# Side-chain substitutions in a minibinder against PilT

The target is the twitching motility protein PilT from Cytophagia.

Target sequence: MLPILVDSSVWIAFINNQESRETTLLTDLLTEENTICTCPLIFQEVLDGIADNRDFERIKKNLETFDLLYAEPFTAAIEAANIYRLLRKNGVPMRKSNDCLIAYYAIFNNAYVLQKDGSFEQIAKYFPLKLL

Starting binder sequence: SIVEEIKAFLKELLEKFKSGELTLSEVVKVVLKASEEIPDWSYDAILDALDELVDEFRGTDDGRFFQRAYFILLPIFAKRKRRQ

Computed backbone of the complex, before any changes:
């Protein structure tokens, strides 16, 4: 089974007990023996939103137990910028360059992305990004 | 301590999971029932116990069991706290 990179949008919704297709699927993935993974930016984005110190420490410790996808940091930054620039040249407005970096981590590590916001769907039109 | 009692209980559930007696979903239901029936087994104490077990068994399948239970229980406990 290929790794599944769960985007921060899904984690945040899940932690806040929001019901959606994506949070239901995450529950299913958690109850099955699937390879859930994360990357540095997703790790940061999830933790950024946690105000309570006890919740922060628990979520940090448990989230860091998932497999961490690797990419050489400067290469990842350059390739993410290349994704962003290609989309811009094709008239696709990107709200955040951060999504391009997450997409690069997924492409480089041959991982599926579970996402809620639809931003990655635009990237997938131009790059070999796999979406759940 | 309460946390140590909960950890021992969770380790027993792990063994039943590994033997196939319980699925992960059934483990979660057992934990939820214990939280309702045992007054000193607060939601925070259960999450603390899971957190300690995740750290203790980090990098193993046992650790992944406790981690998955932690994330499944987390939103359920959060919802129940708001109701109280």
């Amino acid at each position: 089974m290929l790794p599944i990179l769960v985007d921060s949008s899904v984690w945040i919704a899940f932690i806040n007990n929001q019901e959606s297709r994506e949070t239901t699927l995450l529950t299913d993935l958690l109850t099955e023996e699937n390879t859930i993974c994360t990357c540095p930016l997703i790790f940061q984005e999830v933790l950024d939103g946690i105000a309570d110190n006890r919740d922060f420490e628990r979520i940090k410790k448990n989230l860091e137990t998932f497999d961490l996808l690797y990419a050489e940091p400067f290469t990842a930054a350059i390739e993410a910028a290349n994704i962003y620039r290609l989309l811009r040249k094709n008239g696709v407005p990107m709200r955040k360059s951060n999504d391009c970096l997450i997409a690069y981590y997924a492409i480089f590590n041959n991982a599926y992305v579970l996402q809620k916001d639809g931003s990655f769907e635009q990237i997938a039109k131009y790059f070999p990004l796999k979406l759940l | 301590s309460i946390v140590e009692e909960i950890k021992a209980f969770l380790k027993e559930l792990l063994e039943k999971f590994k033997s196939g007696e319980l699925t992960l979903s059934e483990v979660v239901k057992v934990v939820l029932k214990a939280s309702e029936e045992i007054p000193d087994w607060s939601y925070d104490a259960i999450l603390d116990a899971l957190d300690e077990l995740v750290d203790e068994f980090r990098g193993t399948d046992d650790g992944r069991f406790f981690q998955r239970a932690y994330f499944i229980l987390l939103p359920i406990f959060a919802k129940r706290k708001r109701r109280q």

All structures and outcomes here come from computer prediction, not from laboratory measurement.

## Helix 3 and the target's basic residues

The first variant is Asp51→Glu + Val54→Glu, in binder helix 3. Asp51 packs against target Arg58 and Lys61, forming a salt bridge with the lysine, while Val54 rests on target Asn62. Once both substitutions are made, the binder is predicted to grip about as tightly as the starting design, which remains the incumbent, or best design so far. Glu51 moves its salt bridge to target Arg58 and hydrogen-bonds to Asn62, and Glu54 reaches Thr65, apparently an even trade.

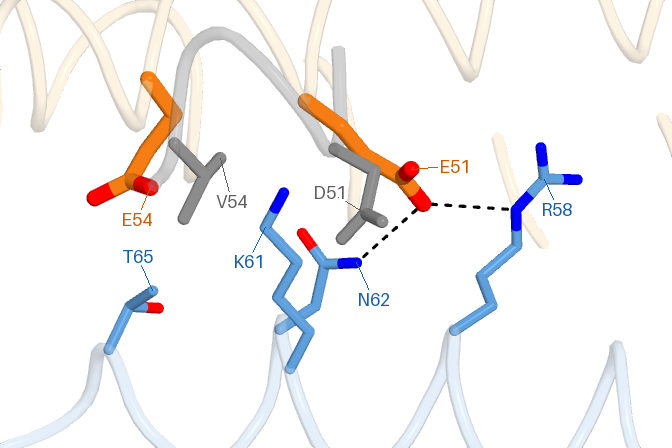
Asp51→Glu + Val54→Glu near target Arg58, Lys61, Asn62 and Thr65, with old side chains gray, new ones orange and target residues blue. Throughout, dashed lines are the polar contacts of just the one model drawn; the text goes by what most predictions agree on, which may be fewer bonds.

Asp51→Trp + Lys79→Asn replaces that same aspartate and a helix 4 lysine that grazes target Asn17. Carrying both, the modelled complex appears less stable than the incumbent. No reliable binding arrangement emerges. Tryptophan may crowd the polar patch, though either substitution could be responsible.

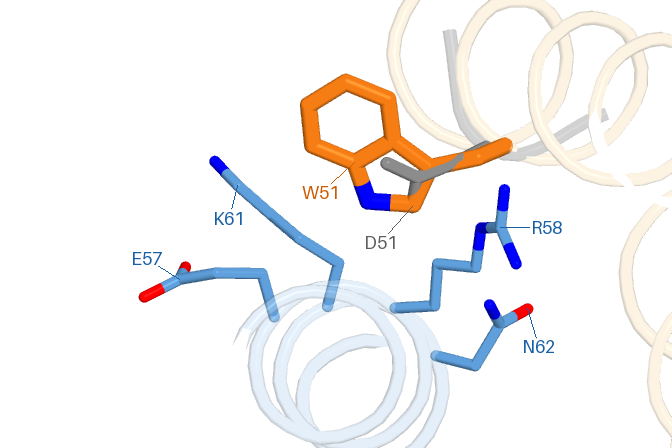
Asp51→Trp beside target Glu57, Arg58, Lys61 and Asn62.

In Leu47→Phe + Pro75→Lys, the helix 3 leucine lies against target Arg58, and the helix 4 proline against target Phe14 and Asn17. With these changes, the predicted complex holds much as before, and neither is kept. Both replacements preserve the packing, probably explaining the tolerance, and Lys75 adds a hydrogen bond to Asn17.

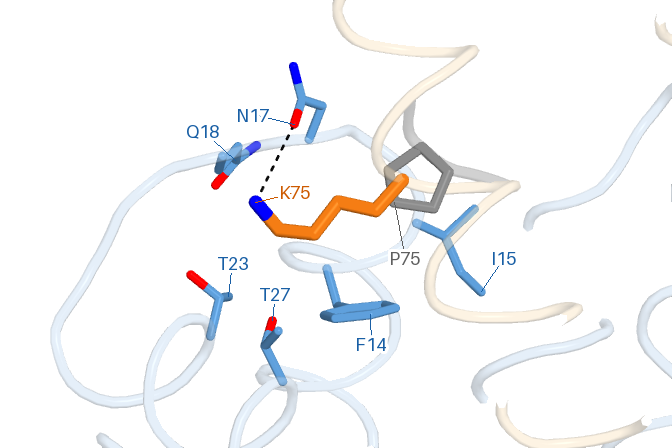
Pro75→Lys near target Phe14, Ile15, Asn17, Gln18, Thr23 and Thr27.

Leu47→Met changes only the leucine on target Arg58. Once it is made, the expected grip roughly matches the incumbent's, which stays. Methionine hardly reaches the arginine, suggesting that this contact contributes little.

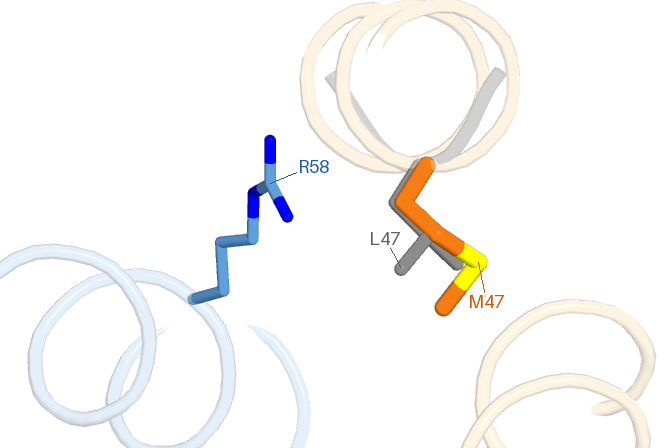
Leu47→Met next to target Arg58.

## Helix 4 and the flanks of the site

Arg68→Glu + Arg82→Leu removes two arginines from binder helix 4. Arg68 packs on target Leu30 and hydrogen-bonds to the backbone of Leu30, Glu32 and Asn34, whereas Arg82 only brushes target Asn16 and Asn17. Carrying this pair, the complex appears less stable in the prediction. Its geometry becomes uncertain, plausibly because glutamate cannot donate hydrogen bonds to backbone carbonyls as arginine does.

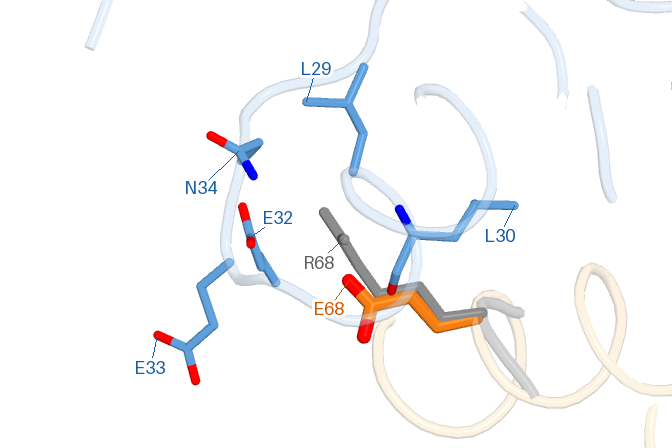
Arg68→Glu, overlaid on the incumbent's pose, near target Leu29, Leu30, Glu32, Glu33 and Asn34.

Arg82→Thr alters just the arginine bordering target Asn16 and Asn17. With it, the computed complex stays about as strong, and the incumbent stands. Threonine makes no lasting contact, so Arg82 seems dispensable, which points toward position 68 in the previous loss.

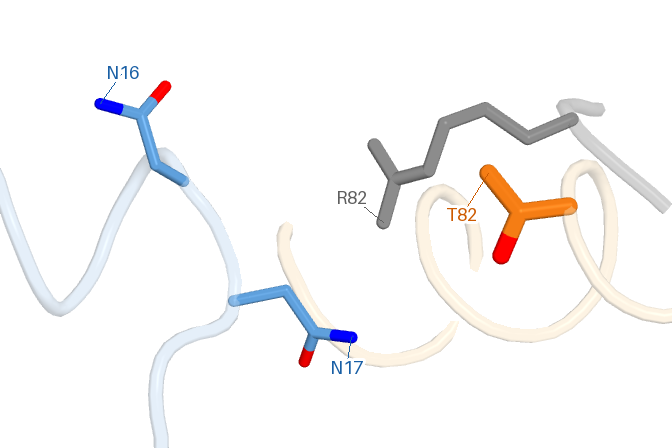
Arg82→Thr near target Asn16 and Asn17.

Asp44→His + Ile72→Lys changes both helices. Asp44 forms salt bridges with target Arg54 and Arg58, and Ile72 packs against target Leu30 and Thr31. Once these are made, the binder is predicted to hold more loosely than the incumbent. It finds no dependable pose. Removing an acid from the arginines and placing a charge against a leucine could each be costly.

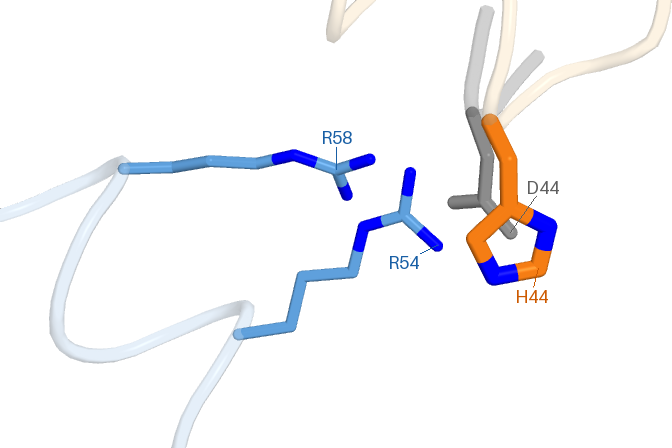
Asp44→His beside target Arg54 and Arg58.

Gln67→Lys replaces a helix 4 glutamine that hydrogen-bonds to the backbone of target Asn62 and packs on Thr65 and Phe66. Carrying it, the modelled complex appears less stable than the incumbent. Its placement is again uncertain. A neutral amide, able to donate and accept hydrogen bonds, probably suits this spot better than a positive charge.

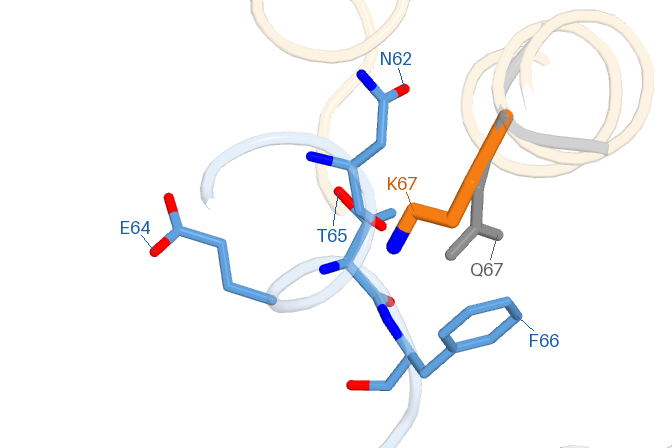
Gln67→Lys, overlaid on the incumbent's pose, near target Asn62, Glu64, Thr65 and Phe66.

## Around target Asn62

Val54→Glu + Tyr70→Ser changes two residues that touch target Asn62, with the helix 4 tyrosine also covering target Arg58. With both, the predicted complex is about as firm as before, so neither is retained. Ser70 makes only glancing contact, while Glu54 takes over the salt bridge to target Lys61 and binder Asp51 turns to target Arg58. The new pairings may offset the lost ring.

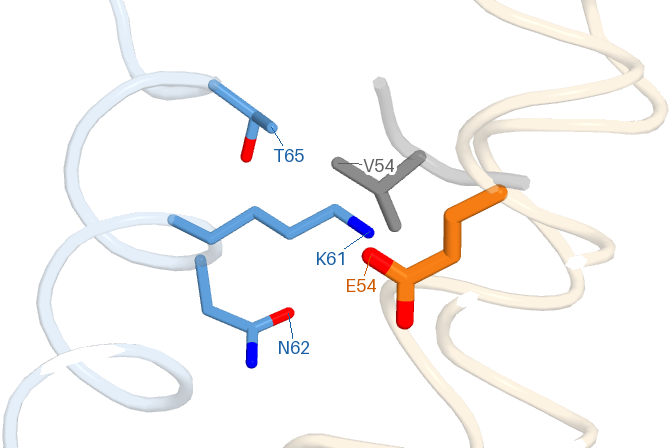
Val54→Glu near target Lys61, Asn62 and Thr65.

In Val54→Thr + Ile72→Val, the original valine sits on target Asn62 and the isoleucine on target Leu30 and Thr31. Once both are made, the binder is predicted to grip more tightly, and this variant becomes the incumbent. Thr54 keeps valine's shape but adds a hydrogen bond to Asn62 and packs on Thr65. Val72 retains only Leu30. The hydroxyl is an appealing explanation, although neither substitution is tested alone.

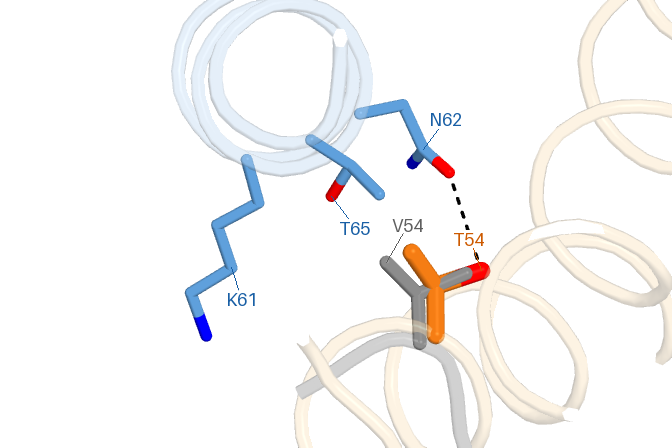
Val54→Thr near target Lys61, Asn62 and Thr65.

Tyr70→Phe removes the hydroxyl from the ring lying on target Arg58 and Asn62. Carrying it, the computed complex appears more stable, and Phe70 joins the incumbent. The ring now also packs against target Ile59. A wholly nonpolar ring probably settles more easily beside that hydrophobic side chain.

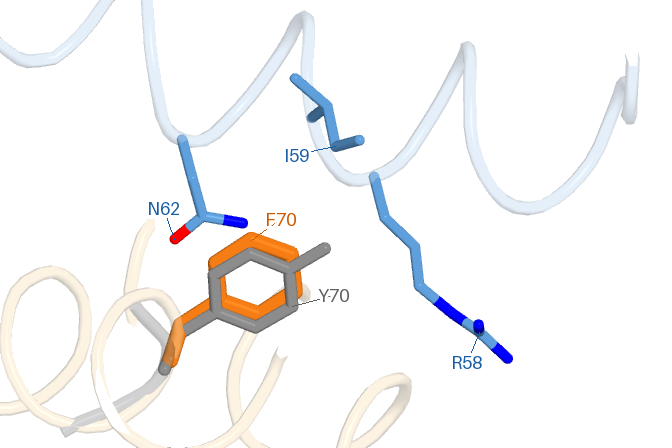
Tyr70→Phe among target Arg58, Ile59 and Asn62.

Next is Asp51→Thr + Arg83→Glu. In the incumbent, Asp51 packs on target Arg58 and Lys61, pairs with the lysine's charge and hydrogen-bonds to Asn62. Arg83, near the binder's C-terminus, has no steady partner. Owing to these substitutions, the predicted complex strengthens greatly, and both are carried forward.

Thr51 gives up the salt bridge and the Arg58 contact but keeps the Lys61 packing and the Asn62 bond. Binder Gln67 gains a hydrogen bond to target Thr65, while Glu83 also lacks a partner. Threonine may be cheaper to bury than a charged aspartate, but the contacts do not fully explain so large a gain.

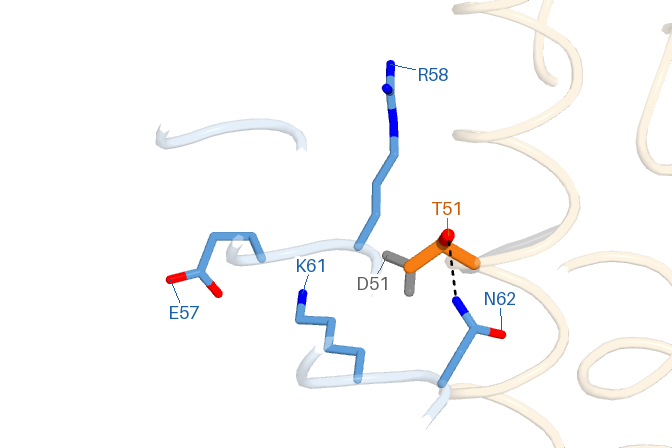
Asp51→Thr beside target Glu57, Arg58, Lys61 and Asn62.

Thr51→Asp + Pro75→Met replaces the threonine on target Lys61 and Asn62 and the proline on target Phe14 and Asn17. Once both are made, the expected grip is far looser than the incumbent's. Asp51 restores the Lys61 salt bridge, and Met75 touches Phe14 but loses Asn17. The salt bridge evidently cannot compensate, though the two effects are not separated.

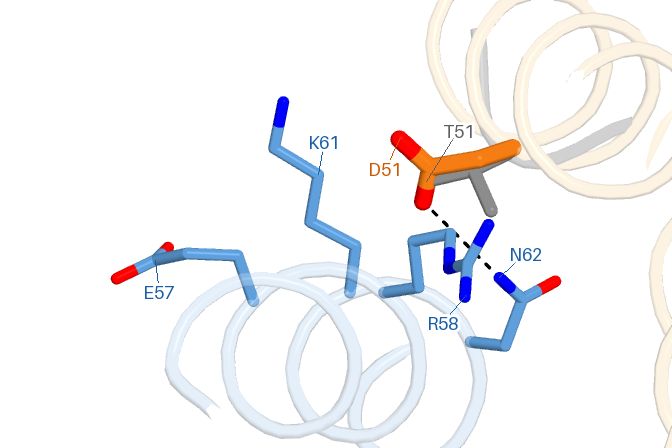
Thr51→Asp near target Glu57, Arg58, Lys61 and Asn62.

Thr51→Asp + Phe70→Tyr reverts that threonine along with the ring on target Arg58, Ile59 and Asn62. Carrying both, the modelled complex appears far less stable. Asp51 again pairs with Lys61, Tyr70 loses Ile59, and the binder's own Arg58, in a loop, loses its salt bridge to target Glu64. Glu83 is present in both of these aspartate variants, which suggests that Thr51 accounts for much of the earlier gain.

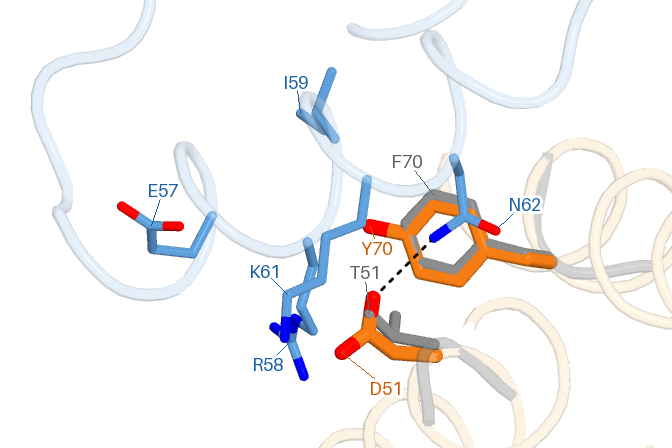
Thr51→Asp + Phe70→Tyr near target Glu57, Arg58, Ile59, Lys61 and Asn62.

## The rim and the hydrophobic center

In Asp44→Met + Pro75→Ala, the aspartate packs on target Arg54 and Arg58, with a salt bridge to the latter, and the proline meets target Phe14 and Asn17. Owing to this pair, the predicted complex weakens. Met44 only skims Arg58 and Ala75 keeps just Phe14, so either loss could matter.

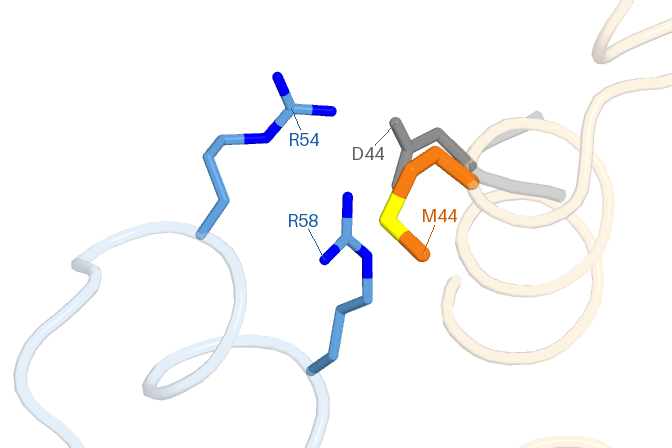
Asp44→Met beside target Arg54 and Arg58.

Pro75→Gly changes only the proline against target Phe14 and Asn17. Once it is made, the binder is expected to grip more loosely than the incumbent. Glycine scarcely touches either residue. Since lysine kept both contacts in a tolerated variant, filling this space probably matters more than proline's particular ring.

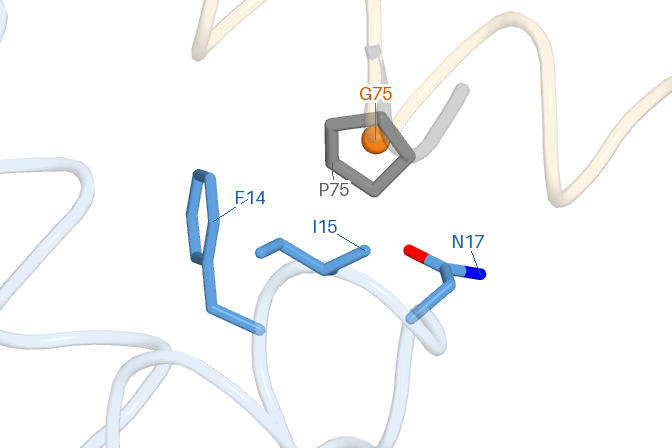
Pro75→Gly near target Phe14, Ile15 and Asn17.

Gln67→Ile + Val72→Ile replaces the glutamine that hydrogen-bonds to target Thr65 and the Asn62 backbone, plus the valine on target Leu30. Carrying these, the computed complex appears much less stable. Ile67 packs on Thr65 and Phe66 but cannot make the side-chain hydrogen bonds, while Ile72 still meets Leu30. Position 67 is the likelier cause, given the result with lysine there.

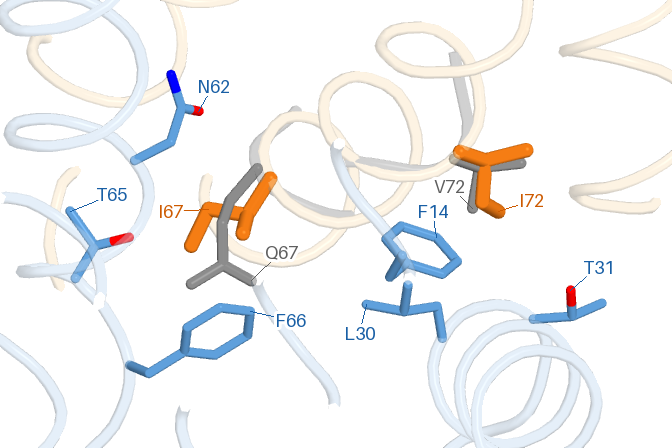
Gln67→Ile + Val72→Ile near target Phe14, Leu30, Thr31, Asn62, Thr65 and Phe66.

Leu47→Ile + Phe71→Tyr alters the leucine on target Arg58 and a helix 4 ring nestled among target Trp11, Leu30, Asn62, Leu63 and Phe66. Owing to the two changes, the predicted complex weakens sharply. Ile47 keeps its contact, and Tyr71 even adds Phe14 and a hydrogen bond to the Leu63 backbone, while binder Leu74 loses target Ile59. Position 47 has tolerated other substitutions, so the suspected cost is burying a hydroxyl in a mostly nonpolar pocket.

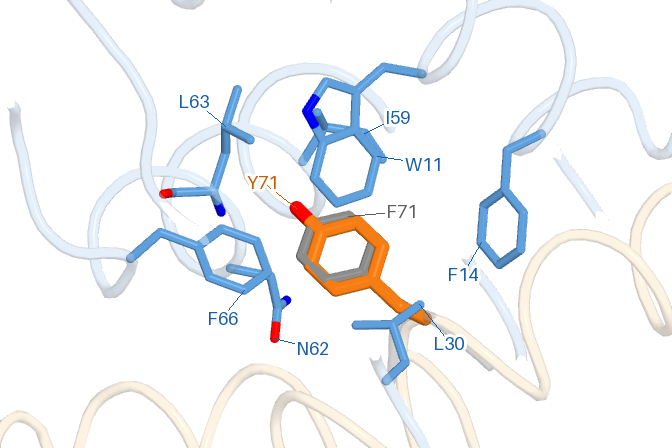
Phe71→Tyr among target Trp11, Phe14, Leu30, Ile59, Asn62, Leu63 and Phe66.

Leu50→Tyr + Phe71→Glu replaces a helix 3 leucine that grazes target Asn62 and the same pocket-filling phenylalanine. Once both are made, the predicted grip is far looser than the incumbent's. No credible pose results. A carboxylate is probably a poor match for the pocket, although the bulkier Tyr50 may contribute.

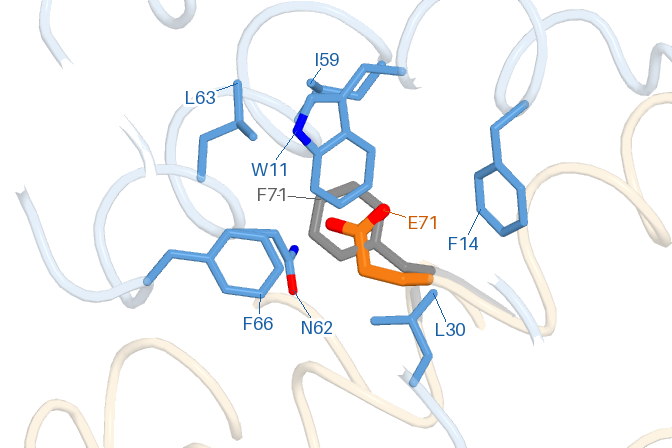
Phe71→Glu among target Trp11, Phe14, Leu30, Ile59, Asn62, Leu63 and Phe66.

## What this target wants from a binder

The best design overall carries Asp51→Thr + Val54→Thr + Tyr70→Phe + Ile72→Val + Arg83→Glu. It is predicted to bind far better than the starting design, with a confidently modelled interface.

Final binder sequence: SIVEEIKAFLKELLEKFKSGELTLSEVVKVVLKASEEIPDWSYDAILDALTELTDEFRGTDDGRFFQRAFFVLLPIFAKRKREQ

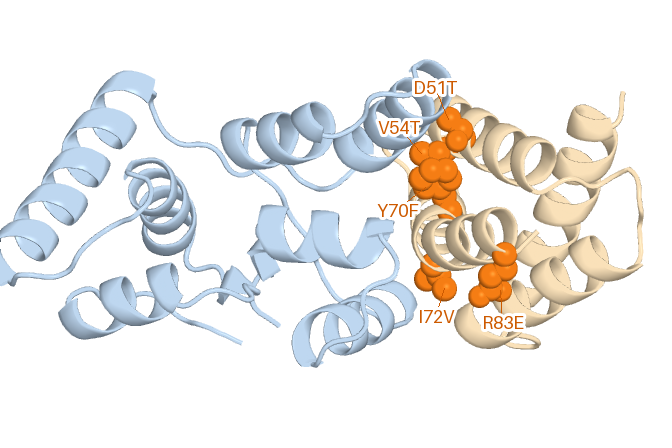
The final complex, with the target pale blue, the binder pale orange and side chains that differ from the start as orange spheres.

The predictions favor a nonpolar center on helix 4. Binder Phe71 fills the pocket formed by target Trp11, Leu30, Leu63 and Phe66, and binder Phe70 reaches target Ile59. Beside them, binder Val72 covers target Leu30, Leu74 meets target Ile15 and Ile59, and position 75 does best with a side chain that touches both target Phe14 and Asn17.

Around that center they favor neutral hydrogen-bonding residues facing target Asn62 and Thr65, namely binder Thr51, Thr54 and Gln67. Charges appear most useful at the rim, where binder Asp44 and Asp48 face the target's arginines, binder Arg58 pairs with target Glu64, and binder Arg68 bonds to the target backbone. Binder positions 47 and 82 look more forgiving.

The predictions argue against a hydroxyl or charge at binder position 71, glycine at 75, and replacing Gln67, Arg68 or Asp44, though several of these warnings rest on paired substitutions. They also disfavor returning position 51 to aspartate, a reminder that an extra salt bridge need not improve a design.